# Substitutions in a minibinder against a CpXC domain-containing protein

The target was a CpXC domain-containing protein from Chloroflexota.

Target sequence: MIRVTCFRCRRRFELDPVWVGVELQRQRSRGKSPRHFQAHCPACRAINKISVDEMRKDLEAVSEAIAAALAQQEGAEPAPDSPQPSTAS

Starting binder: SERDEEFDREFIEEIADNLADDLADRLEEINEERFERAERQYPEFRELGEELRAAIRASGGDREALRRFFLEALLRQPDAERINDAKLFFRAII

The predicted pose of the binder on its target:
Amino acid sequence: MIRVTCFRCRRRFELDPVWVGVELQRQRSRGKSPRHFQAHCPACRAINKISVDEMRKDLEAVSEAIAAALAQQEGAEPAPDSPQPSTAS
Amino acid sequence: SERDEEFDREFIEEIADNLADDLADRLEEINEERFERAERQYPEFRELGEELRAAIRASGGDREALRRFFLEALLRQPDAERINDAKLFFRAII
């Protein structure tokens, strides 16, 4: 899990690295190369800016799961309206 | 040390790009019920909802035109909290 401390309300929450990796790859398949990931705090809904480079080790640790999730979605379009999975502390 | 550094122009451009792509991909699913629901949840953005309706009609769903609309809409918000809330409003529609 990727741990984030909200810059606004200071609550800790976690992101599923497989979900993050799938979203990042979807953006890359559209020719984008974003430097940041947009993570909404589950408590205050503030948009947290998270460096893609800082998540690299977490994403590499689940790279096979990301690849498997992408393979299962190759016939379906992305679902961008779903909230990120999170656990508030 | 400035909180507004969190929402620099590059990040706002990334937000606008994502909104435009997602809207263009899902344009056929957008209807008045989505707008009305979002405007009930965020009544302070009702005027922005009217602007988005007009932008969709004028652009015909063109990604670049939609990207410019979202970018200008977010950049004219007075602070980071309003930028955040404007994005949430647009996400509620898309």

All structures and binding effects here were predicted, not measured.

## Glu2Gly and Lys87Ala

The binder's Glu2 had no stable contact, while Lys87 hydrogen-bonded to target Gln38 and His40 and lay against His40 and Ile47. With both substitutions made, binding was predicted to be far better, and this mutant became the running best.

Ala87 only grazed target Ile47, while binder Asp17 gained a salt bridge to target Lys32 and binder Phe7 moved from target Ile47 to target Phe7. Removing the long, positive lysine may have helped the binder settle against a basic surface, though Glu2Gly could have contributed.

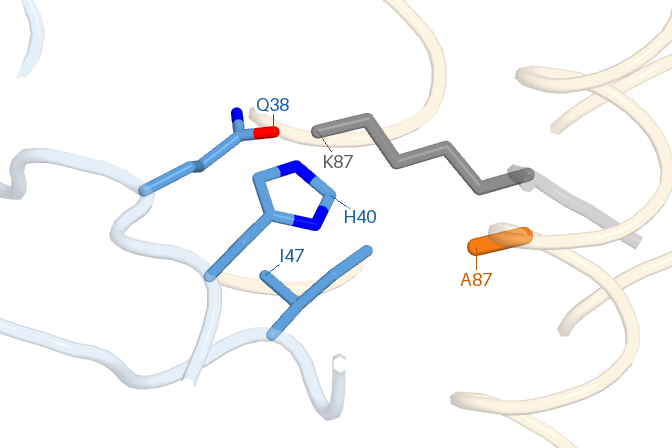
Lys87Ala, with the old side chain gray, the new one orange, and target Gln38, His40 and Ile47 blue. In every panel, a dashed line is a polar contact in that particular model; the description keeps to bonds found in a majority of the models.

## Glu64Arg and Arg91Gln

Neither original residue touched the target consistently. As a result of these substitutions, predicted affinity increased, and both were carried forward.

Gln91 hydrogen-bonded to target His40, and binder Asn18 gained hydrogen bonds to target Lys32 and Gln38. Arg64 formed no lasting contact, making the neutral amide at 91 the likelier contributor.

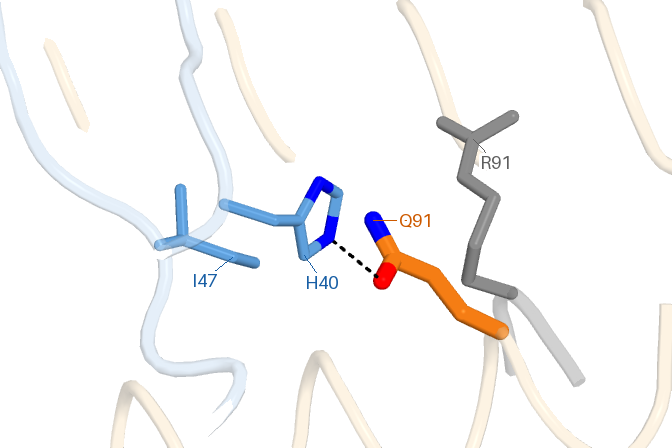
Arg91Gln beside target His40 and Ile47.

## Glu6Met and Asp17Glu

Glu6 rested on target Phe7, with its backbone bonded to target Lys49, and Asp17 paired with target Lys32. Once both substitutions were in, expected affinity was about unchanged, so the running best stayed.

Met6 added packing against target Asn48 and Lys49, but Glu17 touched Lys32 without a salt bridge, and binder Asn18 lost its bond to target Gln38. Gains and losses may have cancelled.

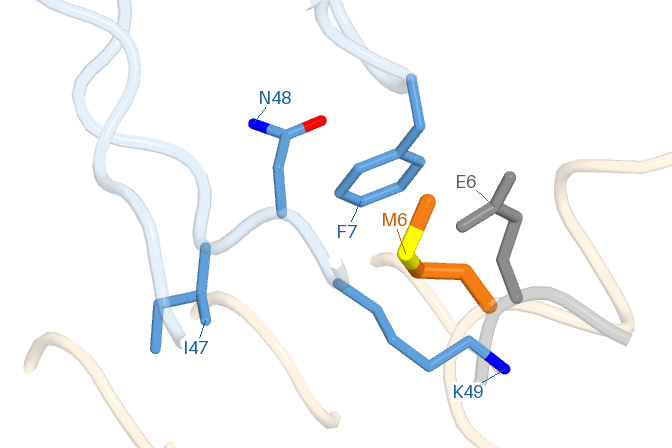
Glu6Met with target Phe7, Ile47, Asn48 and Lys49.

## Phe11Gln and Glu14Asp

Both sites lay in the binder's second helix. Phe11 nestled among target His36, Gln38, Ile47, Asn48 and Lys49, while Glu14 hydrogen-bonded to target His36 and the backbone of Arg35 and His36. The predicted effect was much weaker binding, and the pair was dropped.

No reliable bound arrangement emerged. Presumably glutamine could not replace the ring's packing, aspartate was too short to reach the backbone, or both.

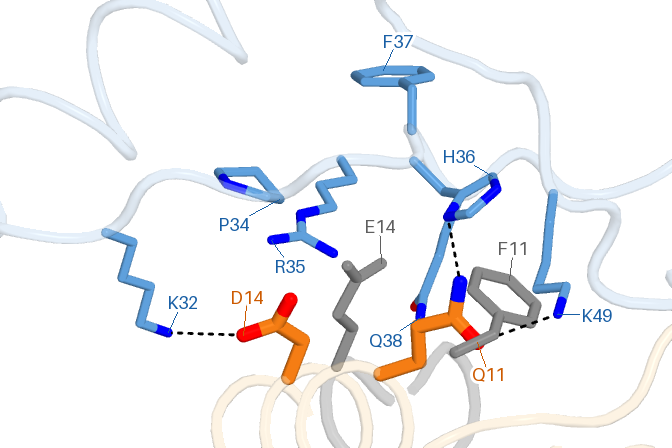
Phe11Gln and Glu14Asp near target Arg35, His36, Gln38 and Lys49.

## Asn18Thr and Leu52Phe

Asn18, in the second helix, hydrogen-bonded to target Lys32 and Gln38; Leu52, in the fourth, had no regular partner on the target. The prediction classed this mutant as affinity-enhancing, and it became the running best.

Thr18 kept only the Gln38 bond, Phe52 stayed out of the interface, and binder Glu6 gained a bond to the backbone of target Lys49. These contacts did not clearly explain the gain; Phe52 might have improved the binder's internal packing.

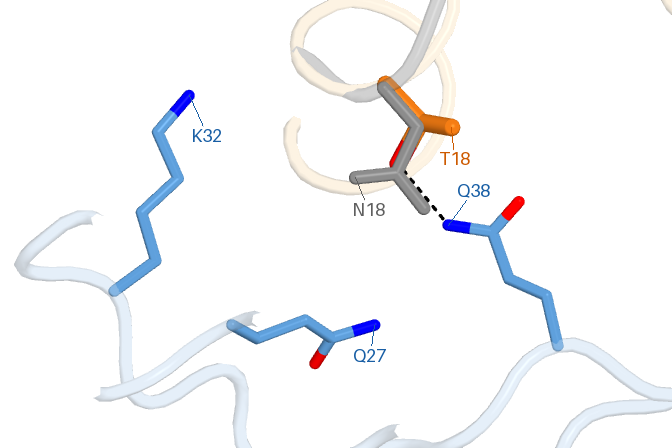
Asn18Thr with target Gln27, Lys32 and Gln38.

## Arg3Glu and Glu14Leu

Arg3 brushed target Phe7 and Arg8, whereas Glu14 gripped target Arg35 and His36. With this pair introduced, binding was expected to be far poorer, and neither was kept.

Glu3 had no stable contact. Leu14 lay against target Pro34 and Gln38, but a hydrocarbon side chain cannot accept hydrogen bonds, and losing those to Arg35 and His36 probably outweighed the packing.

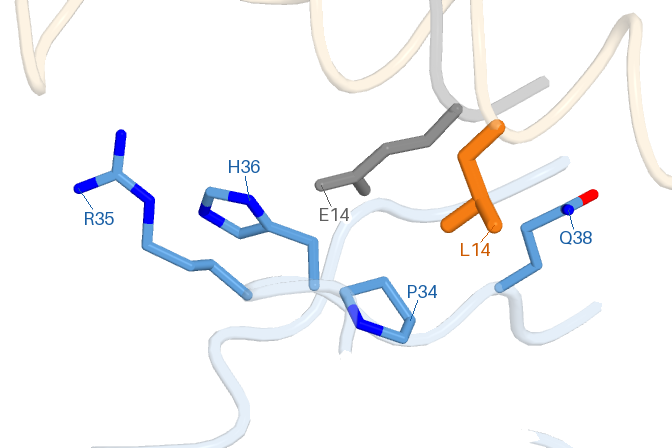
Glu14Leu beside target Pro34, Arg35, His36 and Gln38.

## Arg3Tyr and Gln41Glu

Both residues were peripheral, with Arg3 skimming target Phe7 and Arg8, and Gln41 skimming target Arg45. Predicted affinity held after these substitutions, and the running best stood.

Tyr3 found no lasting partner, while Glu41 formed a salt bridge with Arg45. An ion pair at the rim may have barely repaid the cost of shedding water.

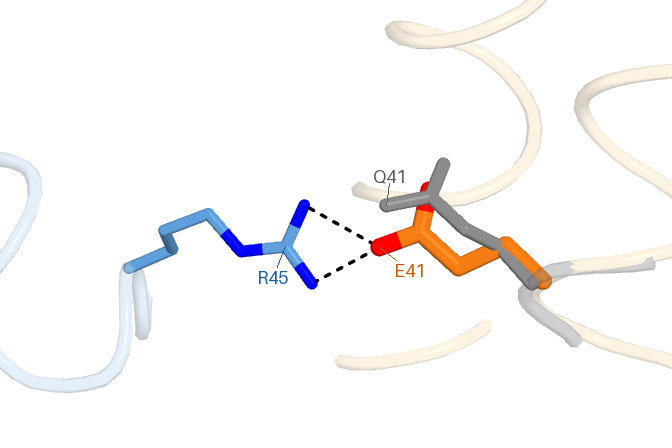
Gln41Glu next to target Arg45.

## Phe7Ile and Ile15Thr

The binder's Phe7, in a loop, leaned on the target's Phe7, and Ile15 lightly touched target Gln38 and Ile47. Once both were replaced, modelled affinity was far lower, and the mutant was set aside.

The binder could not be placed with confidence. Lost aromatic packing could have been responsible, as could threonine, which is more polar than isoleucine and less suited to a helix.

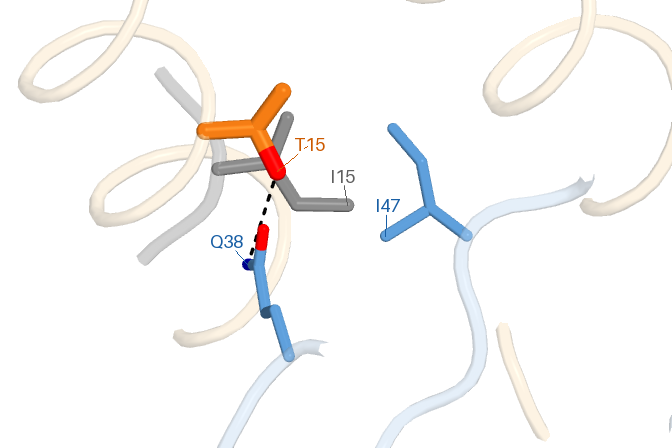
Ile15Thr with target Gln38 and Ile47.

## Glu14Lys and Asp21Gly

Glu14 bonded to the target backbone at Arg35 and His36, while Asp21 rested against target Arg30 and paired with Lys32. The expected effect was far weaker binding, so both substitutions were discarded.

There was no dependable model of the complex. Lysine probably put a positive donor where an acceptor was needed, and glycine removed a complementary charge and may have loosened the helix.

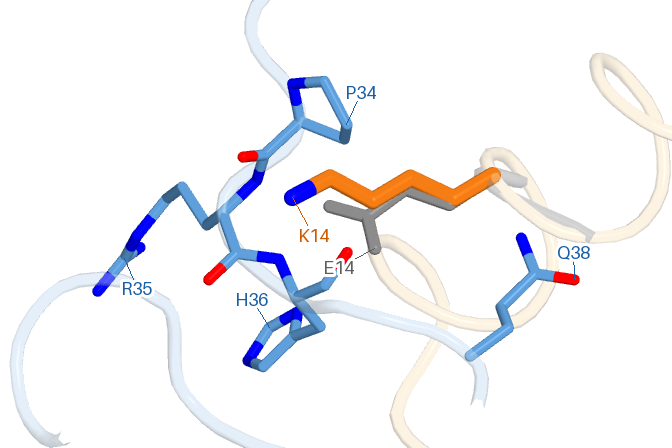
Glu14Lys laid onto the earlier design's pose, with target Pro34, Arg35, His36 and Gln38.

## Arg3Pro and Gln91Arg

Arg3 made glancing contact with target Phe7 and Arg8, and Gln91 hydrogen-bonded to target His40. This mutant was computed to be affinity-reducing and was not retained.

Arg91 scarcely reached His40, and Pro3 had no persistent contact. Losing the hydrogen bond fitted the earlier gain with glutamine, although proline could also have disturbed the first helix.

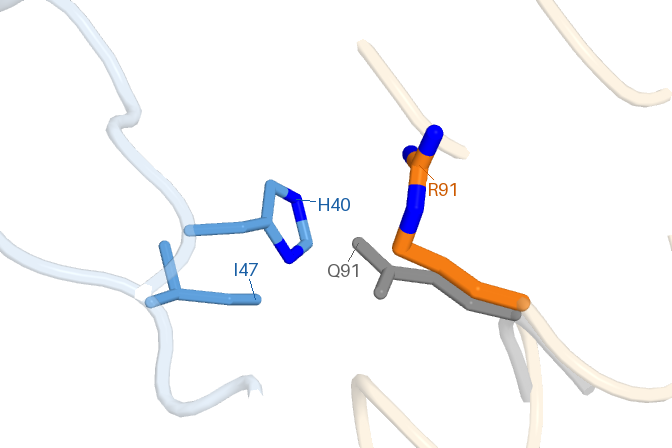
Gln91Arg near target His40 and Ile47.

## Glu10Ala and Phe11His

Glu10 formed a salt bridge with target Arg35, and Phe11 covered target His36, Gln38, Ile47 and Lys49. If both were changed, binding was predicted to be much poorer, so the running best remained.

The bound arrangement was uncertain. Alanine could not keep the ion pair, and histidine's smaller, more polar ring may have suited the patch around Ile47 poorly.

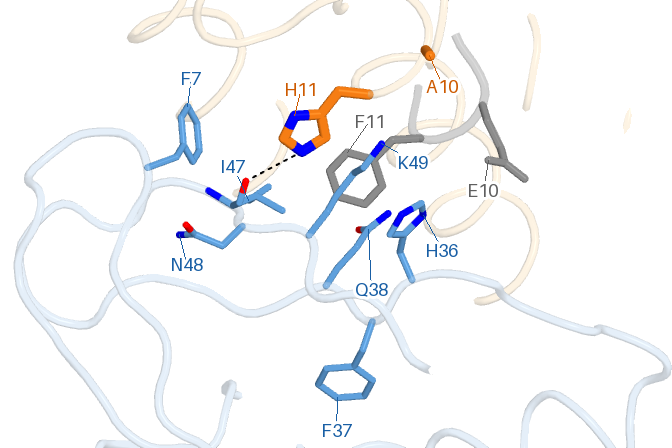
Phe11His and Glu10Ala with target His36, Gln38, Ile47 and Lys49.

## Glu6Val and Ala80Ser

Glu6 lay along target Phe7, Asn48 and Lys49 and bonded to the Lys49 backbone; Ala80 just reached target Phe7. Following these substitutions, predicted affinity held about level, and neither was adopted.

Val6 still touched target Phe7 and bonded to Lys49 through its own backbone. Ser80 had no steady partner, while binder Glu81 gained contact with target Arg8. Position 6 apparently did not require a charge.

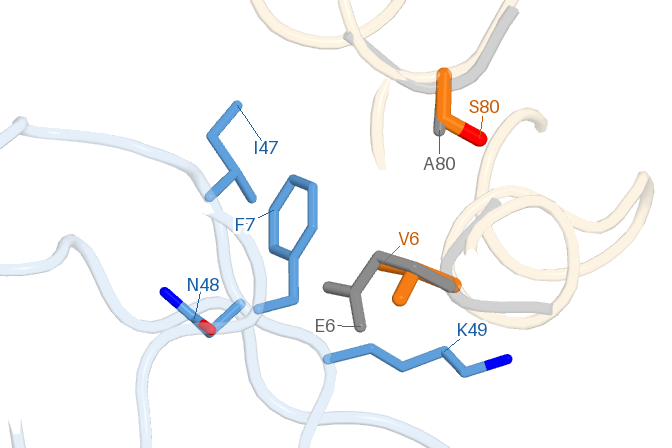
Glu6Val and Ala80Ser beside target Phe7, Ile47, Asn48 and Lys49.

## Phe7Tyr and Glu14Ala

Binder Phe7 sat against target Phe7, and Glu14 held its hydrogen bonds to target Arg35 and His36. Once these substitutions were in the sequence, expected affinity was much lower, and they were dropped.

The binder shifted on the target. Tyr7 kept the ring contact and added a bond to the backbone of target Ile47, but Ala14 retained only its backbone bond to target Gln38. The missing carboxylate seemed the likelier cause.

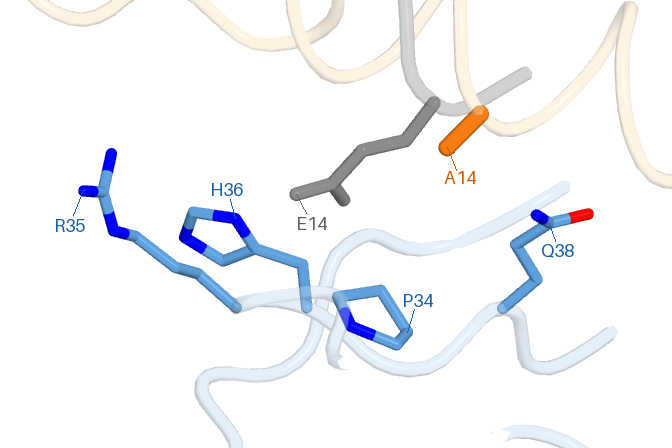
Glu14Ala with target Pro34, Arg35, His36 and Gln38.

## Phe7Met and Asn84Tyr

Both original residues touched the target's Phe7. Asn84, in the sixth helix, also met target Ala46 and hydrogen-bonded to the Ile47 backbone. The computed result was far weaker binding, leaving the running best in place.

No trustworthy placement was found. Tyrosine may have been too bulky for a site so near the target's strand, and methionine gave up the aromatic pairing.

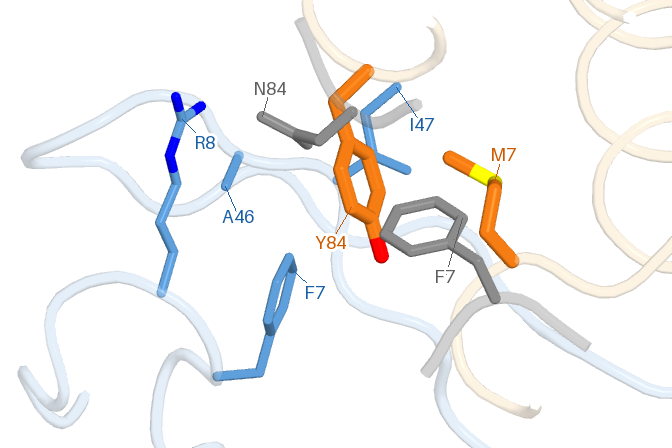
Asn84Tyr and Phe7Met near target Phe7, Arg8, Ala46 and Ile47.

## Glu5Ala and Ile15Lys

Glu5 bonded through its backbone to target Lys49, and Ile15 grazed target Gln38 and Ile47. The prediction marked this mutant as strongly affinity-reducing, and it was discarded.

The complex could not be modelled confidently. Alanine could in principle keep a backbone bond, so suspicion fell on Lys15, which brought positive charge near the target's nonpolar Ile47.

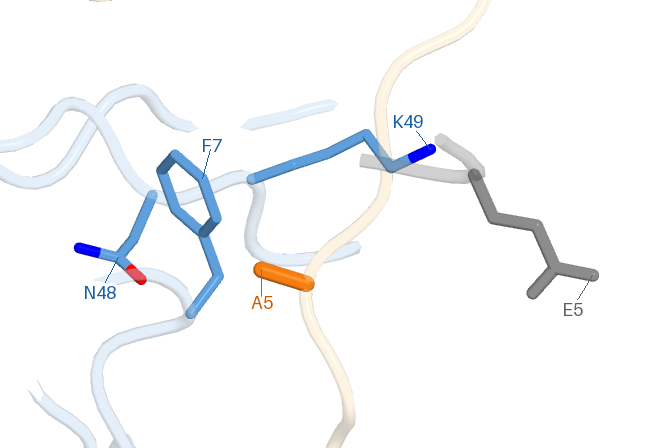
Glu5Ala laid onto the earlier design's pose, with target Phe7, Asn48 and Lys49.

## Tyr42Asp and Leu88Met

Tyr42, in a loop, brushed target Arg45, while Leu88 pressed against target Arg45 and Ile47. With both substituted, binding was expected to be poorer, and neither was carried forward.

Met88 kept the same partners, Asp42 had none that lasted, and binder Glu6 lost its bond to the target's Lys49 backbone. The local contacts did not readily explain the decline.

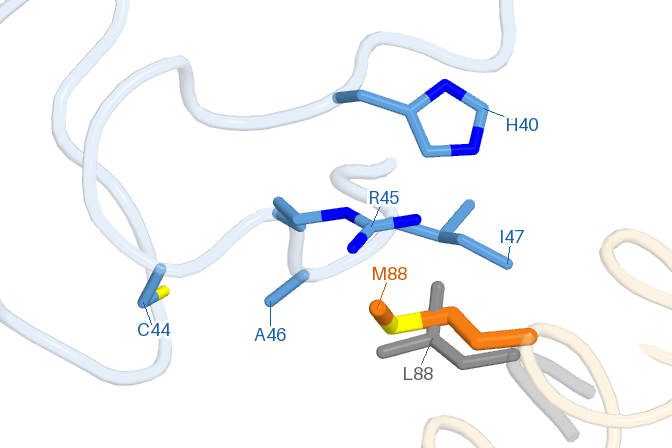
Leu88Met beside target His40, Arg45 and Ile47.

## Arg3Lys and Glu6Met

In the first helix, Arg3 skimmed target Phe7 and Arg8, and Glu6 contacted target Phe7, Asn48 and Lys49. With these substitutions, computed affinity held, and the running best was unchanged.

Lys3 made no regular contact, while Met6 covered the same residues as glutamate and bonded to Lys49 through its backbone. That again suggested packing and backbone bonding sufficed at position 6.

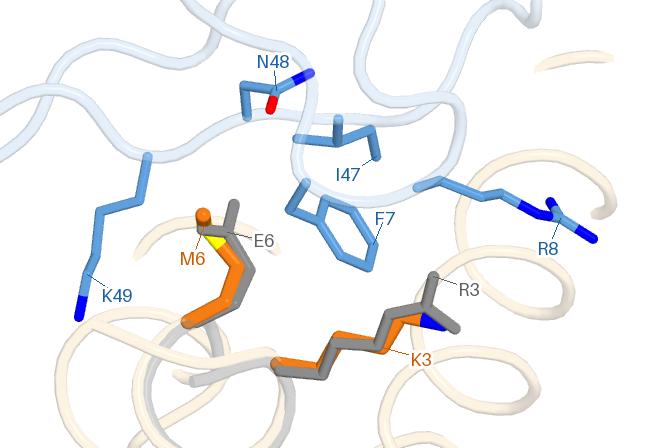
Glu6Met and Arg3Lys with target Phe7, Arg8, Asn48 and Lys49.

## Phe11Trp and Asp25Pro

Phe11 lay across target His36, Gln38, Ile47 and Lys49, and Asp25 paired with target Arg30. Once both were replaced, predicted affinity was far lower, and the mutant was rejected.

Trp11 kept those partners and added target Asn48, whereas Pro25 lost the salt bridge. Binder Glu6 also lost its bond to the target's Lys49 backbone. Proline may have distorted the second helix, so tryptophan's own effect remained unclear.

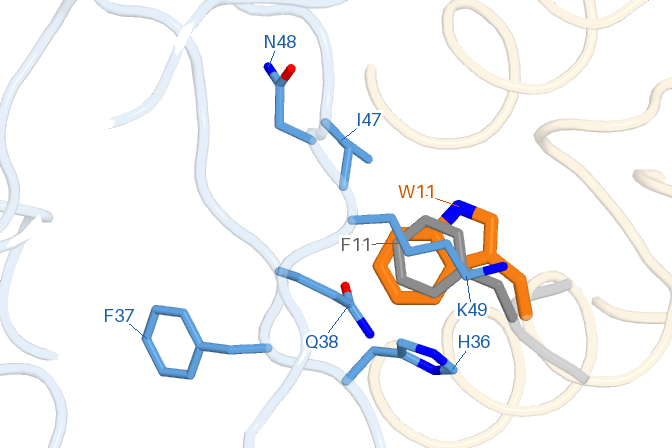
Phe11Trp among target His36, Gln38, Ile47, Asn48 and Lys49.

## The overall best design and what the predictions favored

The best design carried Glu2Gly, Asn18Thr, Leu52Phe, Glu64Arg, Lys87Ala and Arg91Gln, and was predicted to bind far better than the start.

Final binder: SGRDEEFDREFIEEIADTLADDLADRLEEINEERFERAERQYPEFRELGEEFRAAIRASGGDRRALRRFFLEALLRQPDAERINDAALFFQAII

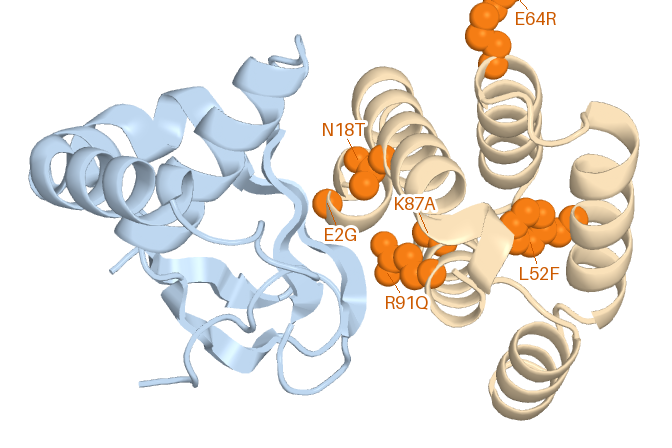
The final complex, with the target pale blue, the binder pale orange, and side chains that differ from the start as orange spheres.

Because substitutions came in pairs, preferences at single positions remained inferences. The predictions favored an acidic second helix, with Glu10, Asp17, Asp21 and Asp25 facing target Arg35, Lys32 and Arg30. Within it, Glu14 supplied a carboxylate long enough to reach the target backbone at Arg35 and His36, and Phe11 laid a nonpolar ring across the target's strands, with hydrophobic Ile15 nearby.

Elsewhere, they favored binder Phe7 against target Phe7, a compact amide at 84 for the target's Ile47 backbone, a small residue at 87, leucine at 88, and neutral hydrogen-bonding side chains at 18 and 91 for target Gln38 and His40. Binder positions 3 and 6 appeared more forgiving. The predictions argued against replacing Glu14 or Phe7, putting polar residues at 11 or 15, adding bulk at 84, restoring positive charge at 87 or 91, and trading the second helix's acids for glycine or proline.